# Mutating an antibody Fv against CutA

The starting design is an antibody Fv against the divalent-cation tolerance protein CutA from Saprospiraceae.

Target: MKNKIILFYVPCDLKKTAQNLAKKTLHAKLAACAQIFPVQSLYLWDNKVTDTSEFVLILKTLKSKVKPLKKLLESIHPYETPAILTTVMDVNKAYYQWMMESLESE

Starting design: VH: QVQLVESGGGLVQPGRSLRLSCAASGFYLGFFNMHWVRQVPGKGLEWVSGIDRDEGTTVYADFVKGRFTIARDNAKNSLFLQMNSLRAEDTALYYCAKQSMLPPGRFTFIGVWGQGTTVTVSS VL: AIQMTQSPSSLSASVGDRVTITCRTSQTISSNLNWYQQKPGKAPKLLIYDASHLQSGVPSRFSGSGYGTDFTLTISSLQPEDFATYFCQQLEGLTLAFGQGTKVEIK

Predicted complex (target, then binder):
């Protein structure tokens, strides 16, 4: 058995948005922890490279929580089409056990 | 499924009060800027009031300032409009409206409307 | 509060006609102007955001343009289902303003 978790990458418009989403997902026991950092987002708009500030919300969770976490995020994210990216991550055994206790025990 | 359902409309005499409710389902109302918008049948849309998703800051159109109060109750997933000192010109269909935006947060619009509740102010 | 004036207030046109509706604002705005379509008995539906960008699922016969104080919605070839009232709307932060509407009638 490999110790694997799911990492969510969720861009948000404001730091406060990312904080509020983090709080809701943690209280719902759908994520074990959250990290927030500022980014510069670049994209094409009217054939011009445009930039803006965003904040990325990182959530760490288990495979069993992926579907309900996506659903919750879609119900609270202010974007009509939010990017909700996921990837599988290998993790050290002790941290995996801590996440299991945090999310699966109840 | 995202849905807004207004209630509390009816016939009321000038000078009286009425409280409109809007129940949200399929999303958590307190995470979105929310609005009341009204429309006299066959006429244009008129913004009434809005409430902010972050601090709960409220804003009002000039014509209703001082008479109407927007509020929300996140536990009930509901938005309210308290309407006092009603006048004949307040007669309209009142919509509850959810504000949405597109990544990266620059472009915003009203993405979801309810079906409205009718308020008639008449002697 | 920003005032928004649409022109014309109503029009009649035949299927296949090119229809143009204008929206003038009382002060310069960025291209944060939206257009909505409303059919009788229905809530408004977003067509165009940020002056010129089509919402998903909106037919390509609809287009928008403009900047500053003068904005335009165009229907390149009017279809029977385009009978409706059209509203421009500015939304910035928590404040909204709507134009008075333009009713499009199909002959």
């Amino acid at each position: 058995m490999k110790n694997k978790i799911i990492l969510f990458y969720v861009p948000c418009d404001l730091k406060k948005t990312a904080q509020n989403l983090a709080k809701k997902t943690l209280h719902a026991k759908l994520a074990a922890c959250a990290q927030i950092f500022p980014v510069q987002s670049l994209y094409l708009w009217d054939n011009k490279v445009t930039d803006t500030s965003e904040f990325v919300l990182i959530l760490k969770t288990l495979k069993s929580k992926v579907k309900p976490l996506k659903k919750l995020l879609e119900s609270i994210h202010p974007y009509e089409t939010p990017a909700i990216l996921t990837t599988v991550m290998d993790v050290n055994k002790a941290y995996y056990q801590w996440m299991m206790e945090s999310l699966e025990s109840e | 499924q995202v849905q807004l359902v207004e209630s509390g409309g009816g016939l009321v005499q000038p000078g009286r009060s009425l409280r409109l409710s809007c129940a949200a389902s399929g999303f958590y109302l307190g995470f979105f800027n929310m609005h009341w918008v009204r429309q006299v049948p066959g006429k244009g849309l008129e913004w009434v009031s809005g409430i902010d998703r972050d601090e709960g800051t409220t804003v009002y159109a000039d014509f209703v300032k001082g008479r109407f109060t927007i509020a929300r109750d996140n536990a009930k997933n509901s938005l309210f409009l308290q309407m006092n000192s009603l006048r004949a010109e307040d007669t309209a269909l009142y919509y509850c409206a959810k504000q949405s935006m597109l990544p990266p947060g620059r472009f915003t619009f009203i993405g979801v409307w309810g079906q409205g509740t009718t308020v008639t102010v008449s002697s | 509060a920003i005032q928004m004036t649409q022109s014309p207030s109503s029009l009649s046109a035949s299927v296949g006609d090119r229809v143009t509706i204008t929206c003038r604002t009382s002060q310069t705005i960025s291209s944060n102007l939206n257009w909505y379509q409303q059919k009788p008995g229905k809530a408004p539906k977003l067509l165009i955001y940020d002056a010129s960008h089509l919402q998903s699922g909106v037919p390509s016969r609809f287009s928008g343009s403009g900047y500053g104080t003068d904005f335009t919605l165009t229907i390149s070839s009017l279809q029977p289902e385009d009978f409706a009232t059209y509203f421009c709307q500015q939304l910035e932060g928590l404040t909204l303003a709507f134009g008075q509407g333009t009713k499009v009638e199909i002959k």

All structures and binding changes here are computed, not measured. Binder residues are marked HC (heavy chain) or LC (light chain), and unmarked residues belong to CutA. Numbering runs sequentially along each chain, not by an antibody scheme.

In CDR-H1, HC F27, HC Y28, HC F31 and HC F32 cover a helical patch around K24, S75 and I76. HC R53 forms a salt bridge with D13. CDR-H3 follows the loop from P78 to E80, while HC F107 and CDR-L2 gather around W45.

Each round is compared with the reference, the best design so far, which is initially this one.

## Round 1: HC F27->Q

With HC F27->Q, predicted association deteriorates sharply. The phenylalanine rests against S75, but the glutamine variant cannot be placed reliably, so its contacts are unknown. The ring may help support CDR-H1, and it stays.

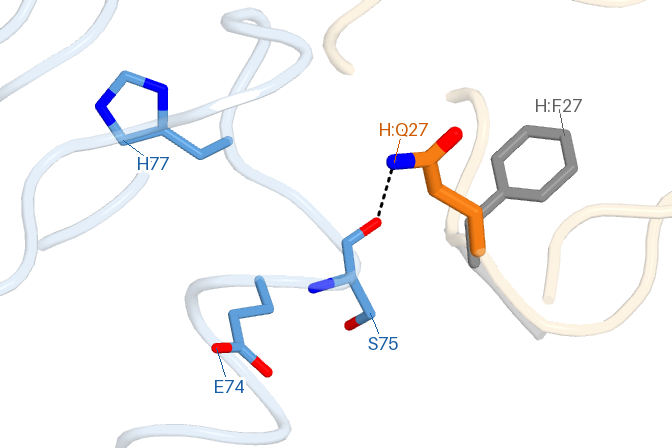
HC F27->Q near E74, S75 and H77, with the old side chain gray, the new one orange and target residues blue. Throughout, dashed lines are the polar contacts of just the one model drawn; the discussion ignores those that don't recur across predictions.

## Round 2: LC S52->Y

For LC S52->Y, the computed verdict is a roughly equivalent binder. Neither side chain keeps hold of CutA, so the added ring apparently goes unused. A hydrogen bond appears between HC D54 and N20, but the reference stands.

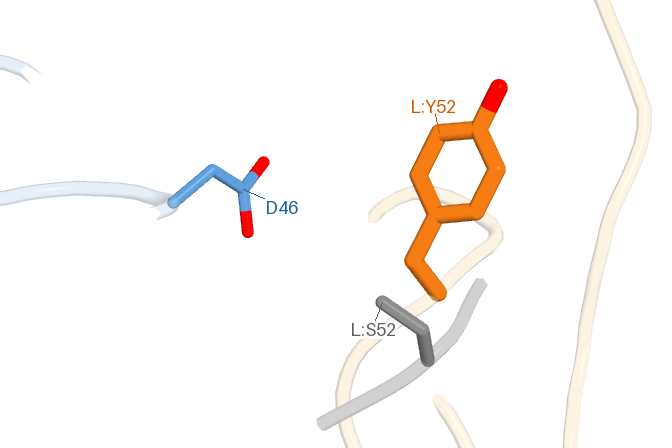
LC S52->Y shown with D46.

## Round 3: HC F31->W, HC P104->E, LC H53->M

In this triple variant, predicted recognition is far poorer than in the reference. Originally, HC F31 sits on the helices, HC P104 lies against Y43, T52 and E54, and LC H53 contacts W45 and D46. A glutamate near E54 could be repelled, but no dependable bound structure emerges to check that. All three mutations are dropped.

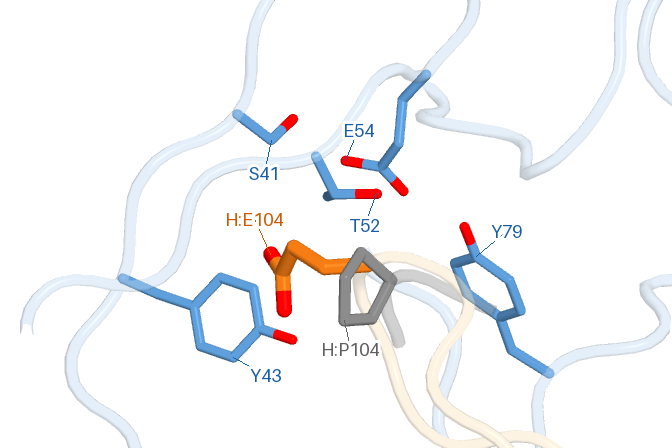
HC P104->E with S41, Y43, T52, E54 and Y79.

## Round 4: HC R53->K, HC P103->G, HC F107->Y

With these mutations, modelled association seems to hold. The lysine loses arginine's salt bridge to D13, and the glycine only grazes Y79. The tyrosine keeps the W45 contact and adds a hydrogen bond to Y43, while HC R106 bonds to the backbones of D13 and S53. Gains plausibly offset losses, and the reference is unchanged.

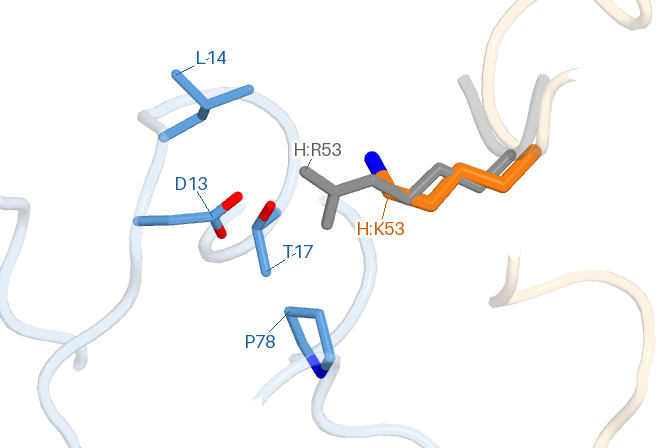
HC R53->K with D13, L14, T17 and P78.

## Round 5: HC F27->R, HC D54->Q, LC Y49->H

The predicted verdict on this set is a greatly impaired binder. The arginine still meets S75, the histidine still meets W45, and the glutamine settles against K16. HC F32 loses S75, while HC K98 gains a salt bridge to E80. These contacts hardly explain the drop, though the HC F27 ring is missing, as in round 1. The set is discarded.

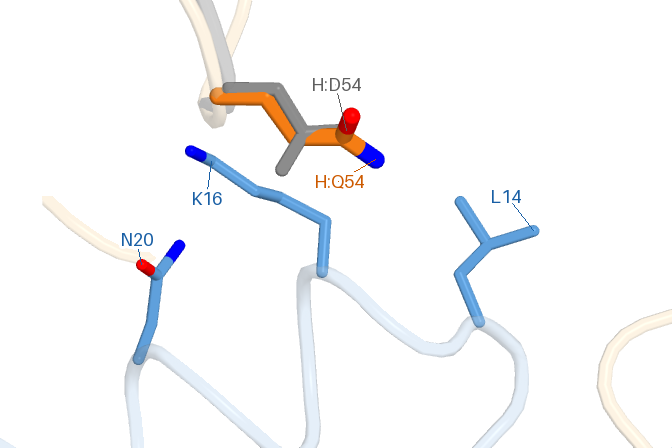
HC D54->Q with L14, K16 and N20.

## Round 6: HC F32->Y

In the HC F32->Y variant, computed recognition is poorer than in the reference. Tyrosine keeps the packing from S75 through P78 and adds hydrogen bonds to the S75 and H77 backbones, but HC S100 and HC L102 no longer lie against E80. The new bonds may not repay the cost of burying a hydroxyl. Phenylalanine stays.

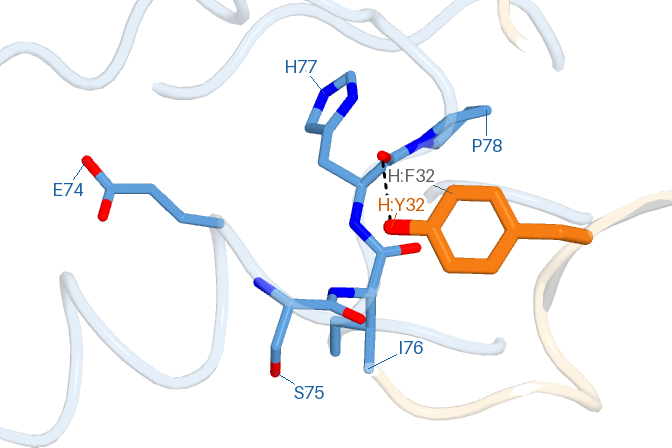
HC F32->Y with E74, S75, I76, H77 and P78.

## Round 7: HC F31->D

With HC F31->D, association is predicted to weaken greatly. The ring normally nestles among N20, L21, K24 and I76. The variant's placement is uncertain, but a short, charged side chain is probably a poor match for this partly hydrophobic surface. It is not kept.

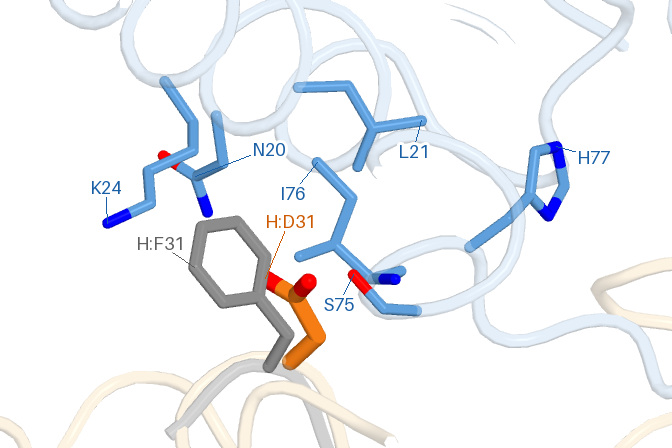
HC F31->D, overlaid on the reference pose, with N20, L21, K24, S75, I76 and H77.

## Round 8: LC Q55->K

For LC Q55->K, the modelled verdict is an improved binder. Glutamine has no lasting contact with CutA, whereas lysine forms a salt bridge with E80. That charge pairing seems to outweigh the loss of the HC S100 hydrogen bond and HC L102 packing to the same glutamate. This variant becomes the reference.

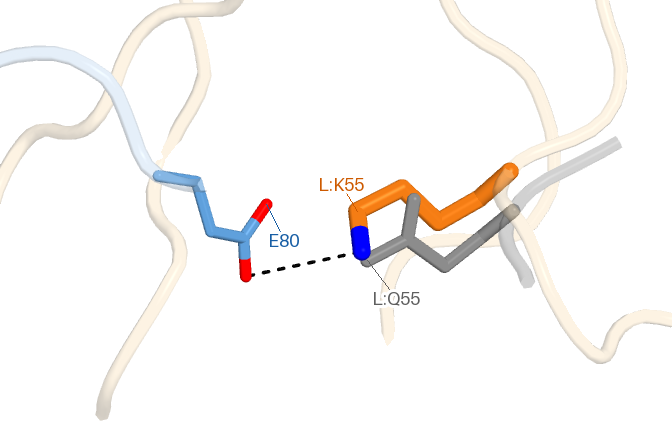
LC Q55->K with E80.

## Round 9: HC S100->N, HC R106->K, LC L33->F

In this variant, predicted recognition about equals that of the reference. Both HC positions only brush CutA before and after, and LC position 33 makes no consistent contact with either side chain. Little changes at the interface, and nothing is carried forward.

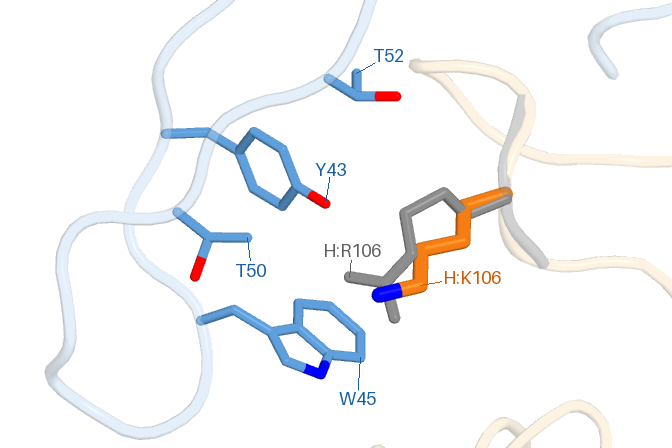
HC R106->K with Y43, W45, T50 and T52.

## Round 10: HC F107->W

With HC F107->W, computed association falls steeply. Phenylalanine lies against W45, but tryptophan gives that up and merely skims P78. HC G105 loses its backbone hydrogen bond to Y79, and CDR-H1 loses some packing against L72 and S75. The larger ring may shift how the Fv sits, and it is rejected.

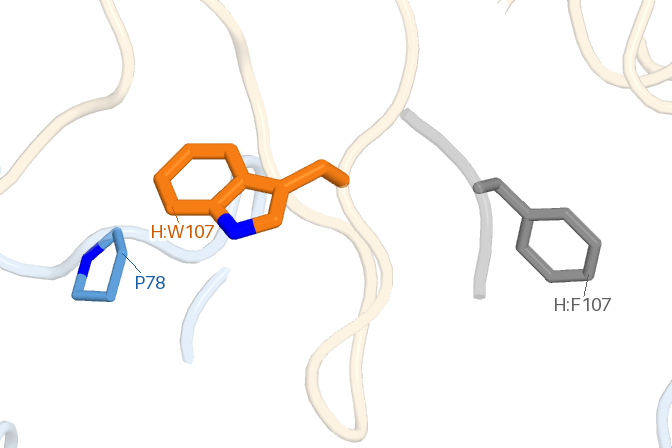
HC F107->W with P78, the reference binder overlaid on the new pose.

## Round 11: HC F107->I, LC S52->Y, LC H53->D

The verdict on this combination is a far weaker predicted binder. The isoleucine still reaches W45, and the tyrosine finds no stable partner. The aspartate loses histidine's hydrogen bond to D46 and hardly meets W45, which also loses its LC Y49 packing and LC D50 hydrogen bond. Repulsion from D46 is a plausible cause, though no variant isolates it. The reference stands.

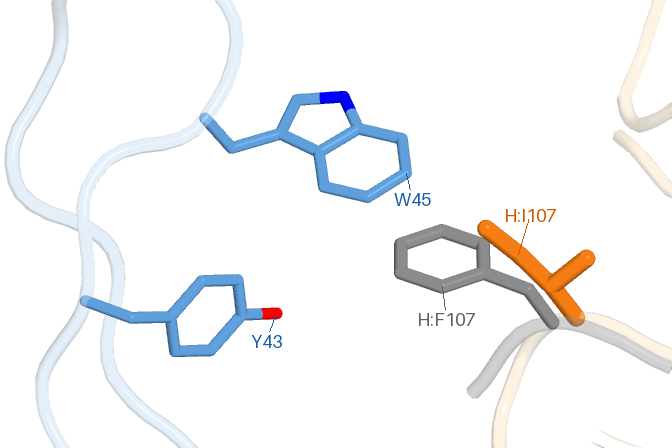
HC F107->I with Y43 and W45.

## Round 12: HC D54->F, HC T57->S, HC M101->I

In this variant, predicted recognition improves over the reference. The phenylalanine trades aspartate's hydrogen bond to N20 for packing against L14, while keeping K16. The isoleucine gives up methionine's D13 contact but preserves the backbone hydrogen bonds with P78 and E80. HC position 57 has no persistent contact either way.

Covering the nonpolar L14 may explain the gain, but the mutations cannot be credited separately. All three enter the reference.

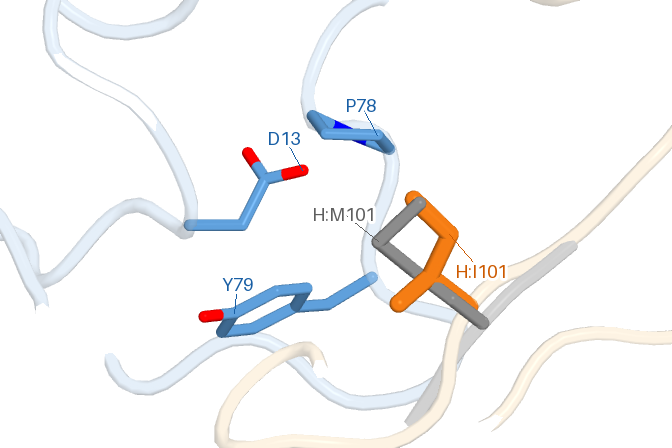
HC M101->I with D13, P78 and Y79.

## Round 13: HC Y28->L, HC P103->K, HC G105->I

With these mutations, association is expected to stay about level. The leucine covers less of the helices than tyrosine but retains I76 and the backbone hydrogen bond with S75. The lysine still lies against Y79, although HC positions 104 and 105 lose their backbone bonds to it. New packing of HC L102 against E80 and HC P104 against W45 may compensate. The set is not adopted.

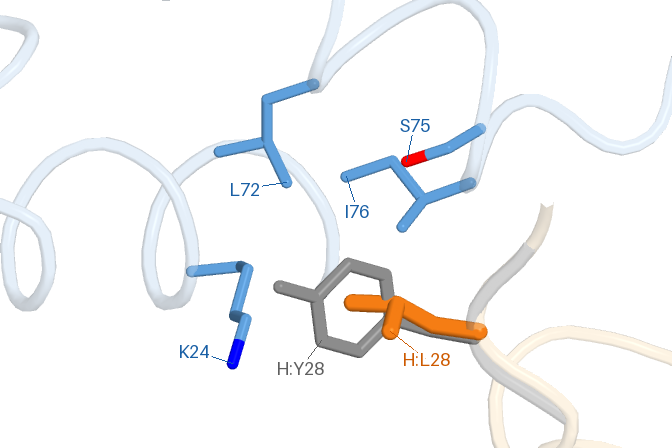
HC Y28->L with K24, L72, S75 and I76.

## Round 14: HC R106->F

For HC R106->F, the computed verdict is a comparable binder. Arginine's hydrogen bond to Y43 gives way to ring contacts with D13, T52, E54 and Y79. HC P104 meanwhile loses T52, E54 and its bond to Y79, so the ring seems mostly to take over a neighbour's surface. Arginine stays.

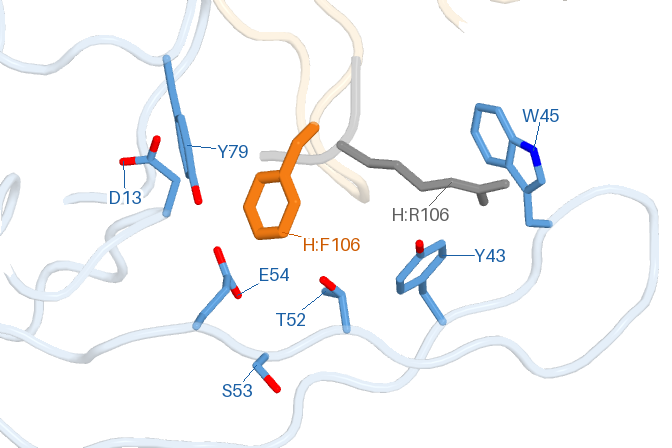
HC R106->F with D13, Y43, W45, T52, S53, E54 and Y79.

## Round 15: HC F31->W

In the HC F31->W variant, predicted recognition is far poorer than in the reference. Tryptophan touches the same residues as phenylalanine, but HC F27 loses S75, and HC Y28 loses its packing against K24 and S75. The extra bulk probably displaces these neighbours, which could also contribute to the round 3 result. It is dropped.

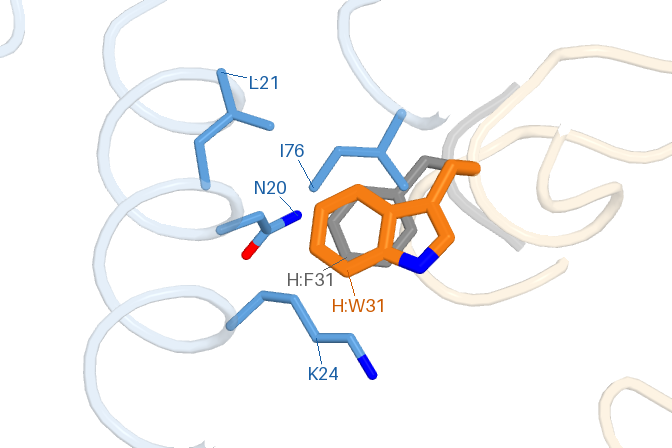
HC F31->W with N20, L21, K24 and I76.

## The resulting design

The best design carries LC Q55->K, HC D54->F, HC T57->S and HC M101->I. It is predicted to bind far better than the start, with a confidently modelled interface that also includes a salt bridge from HC E55 to K16.

Final design: VH: QVQLVESGGGLVQPGRSLRLSCAASGFYLGFFNMHWVRQVPGKGLEWVSGIDRFEGSTVYADFVKGRFTIARDNAKNSLFLQMNSLRAEDTALYYCAKQSILPPGRFTFIGVWGQGTTVTVSS VL: AIQMTQSPSSLSASVGDRVTITCRTSQTISSNLNWYQQKPGKAPKLLIYDASHLKSGVPSRFSGSGYGTDFTLTISSLQPEDFATYFCQQLEGLTLAFGQGTKVEIK

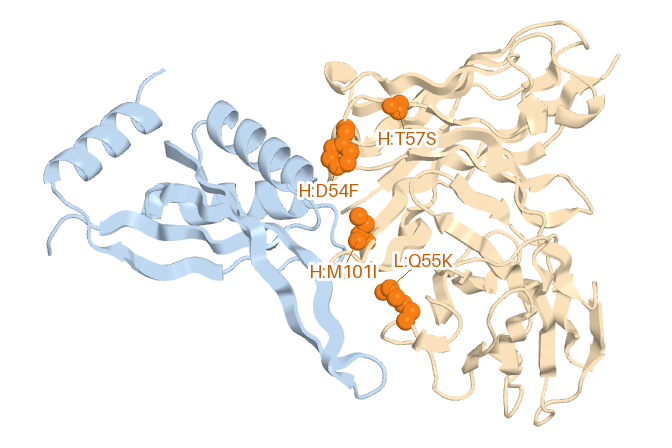
The whole final complex, with CutA pale blue, the binder pale orange and side chains that differ from the start as orange spheres.

## What CutA wants from a binder

On the helical patch, the predictions favor phenylalanine at HC positions 27, 31 and 32. Around W45, they favor HC F107 alongside LC Y49 and LC H53. The loop from P78 to E80 suits backbone pairing with HC position 101, which tolerates methionine or isoleucine, plus a positive charge at LC position 55. A hydrophobic ring at HC position 54 also looks favorable, though it is tested only in combination. HC positions 28, 103, 105 and 106 appear more forgiving.

The predictions argue against enlarging HC F31 or HC F107 to tryptophan, making the CDR-H1 phenylalanines more polar and, less certainly, placing an acid near D46.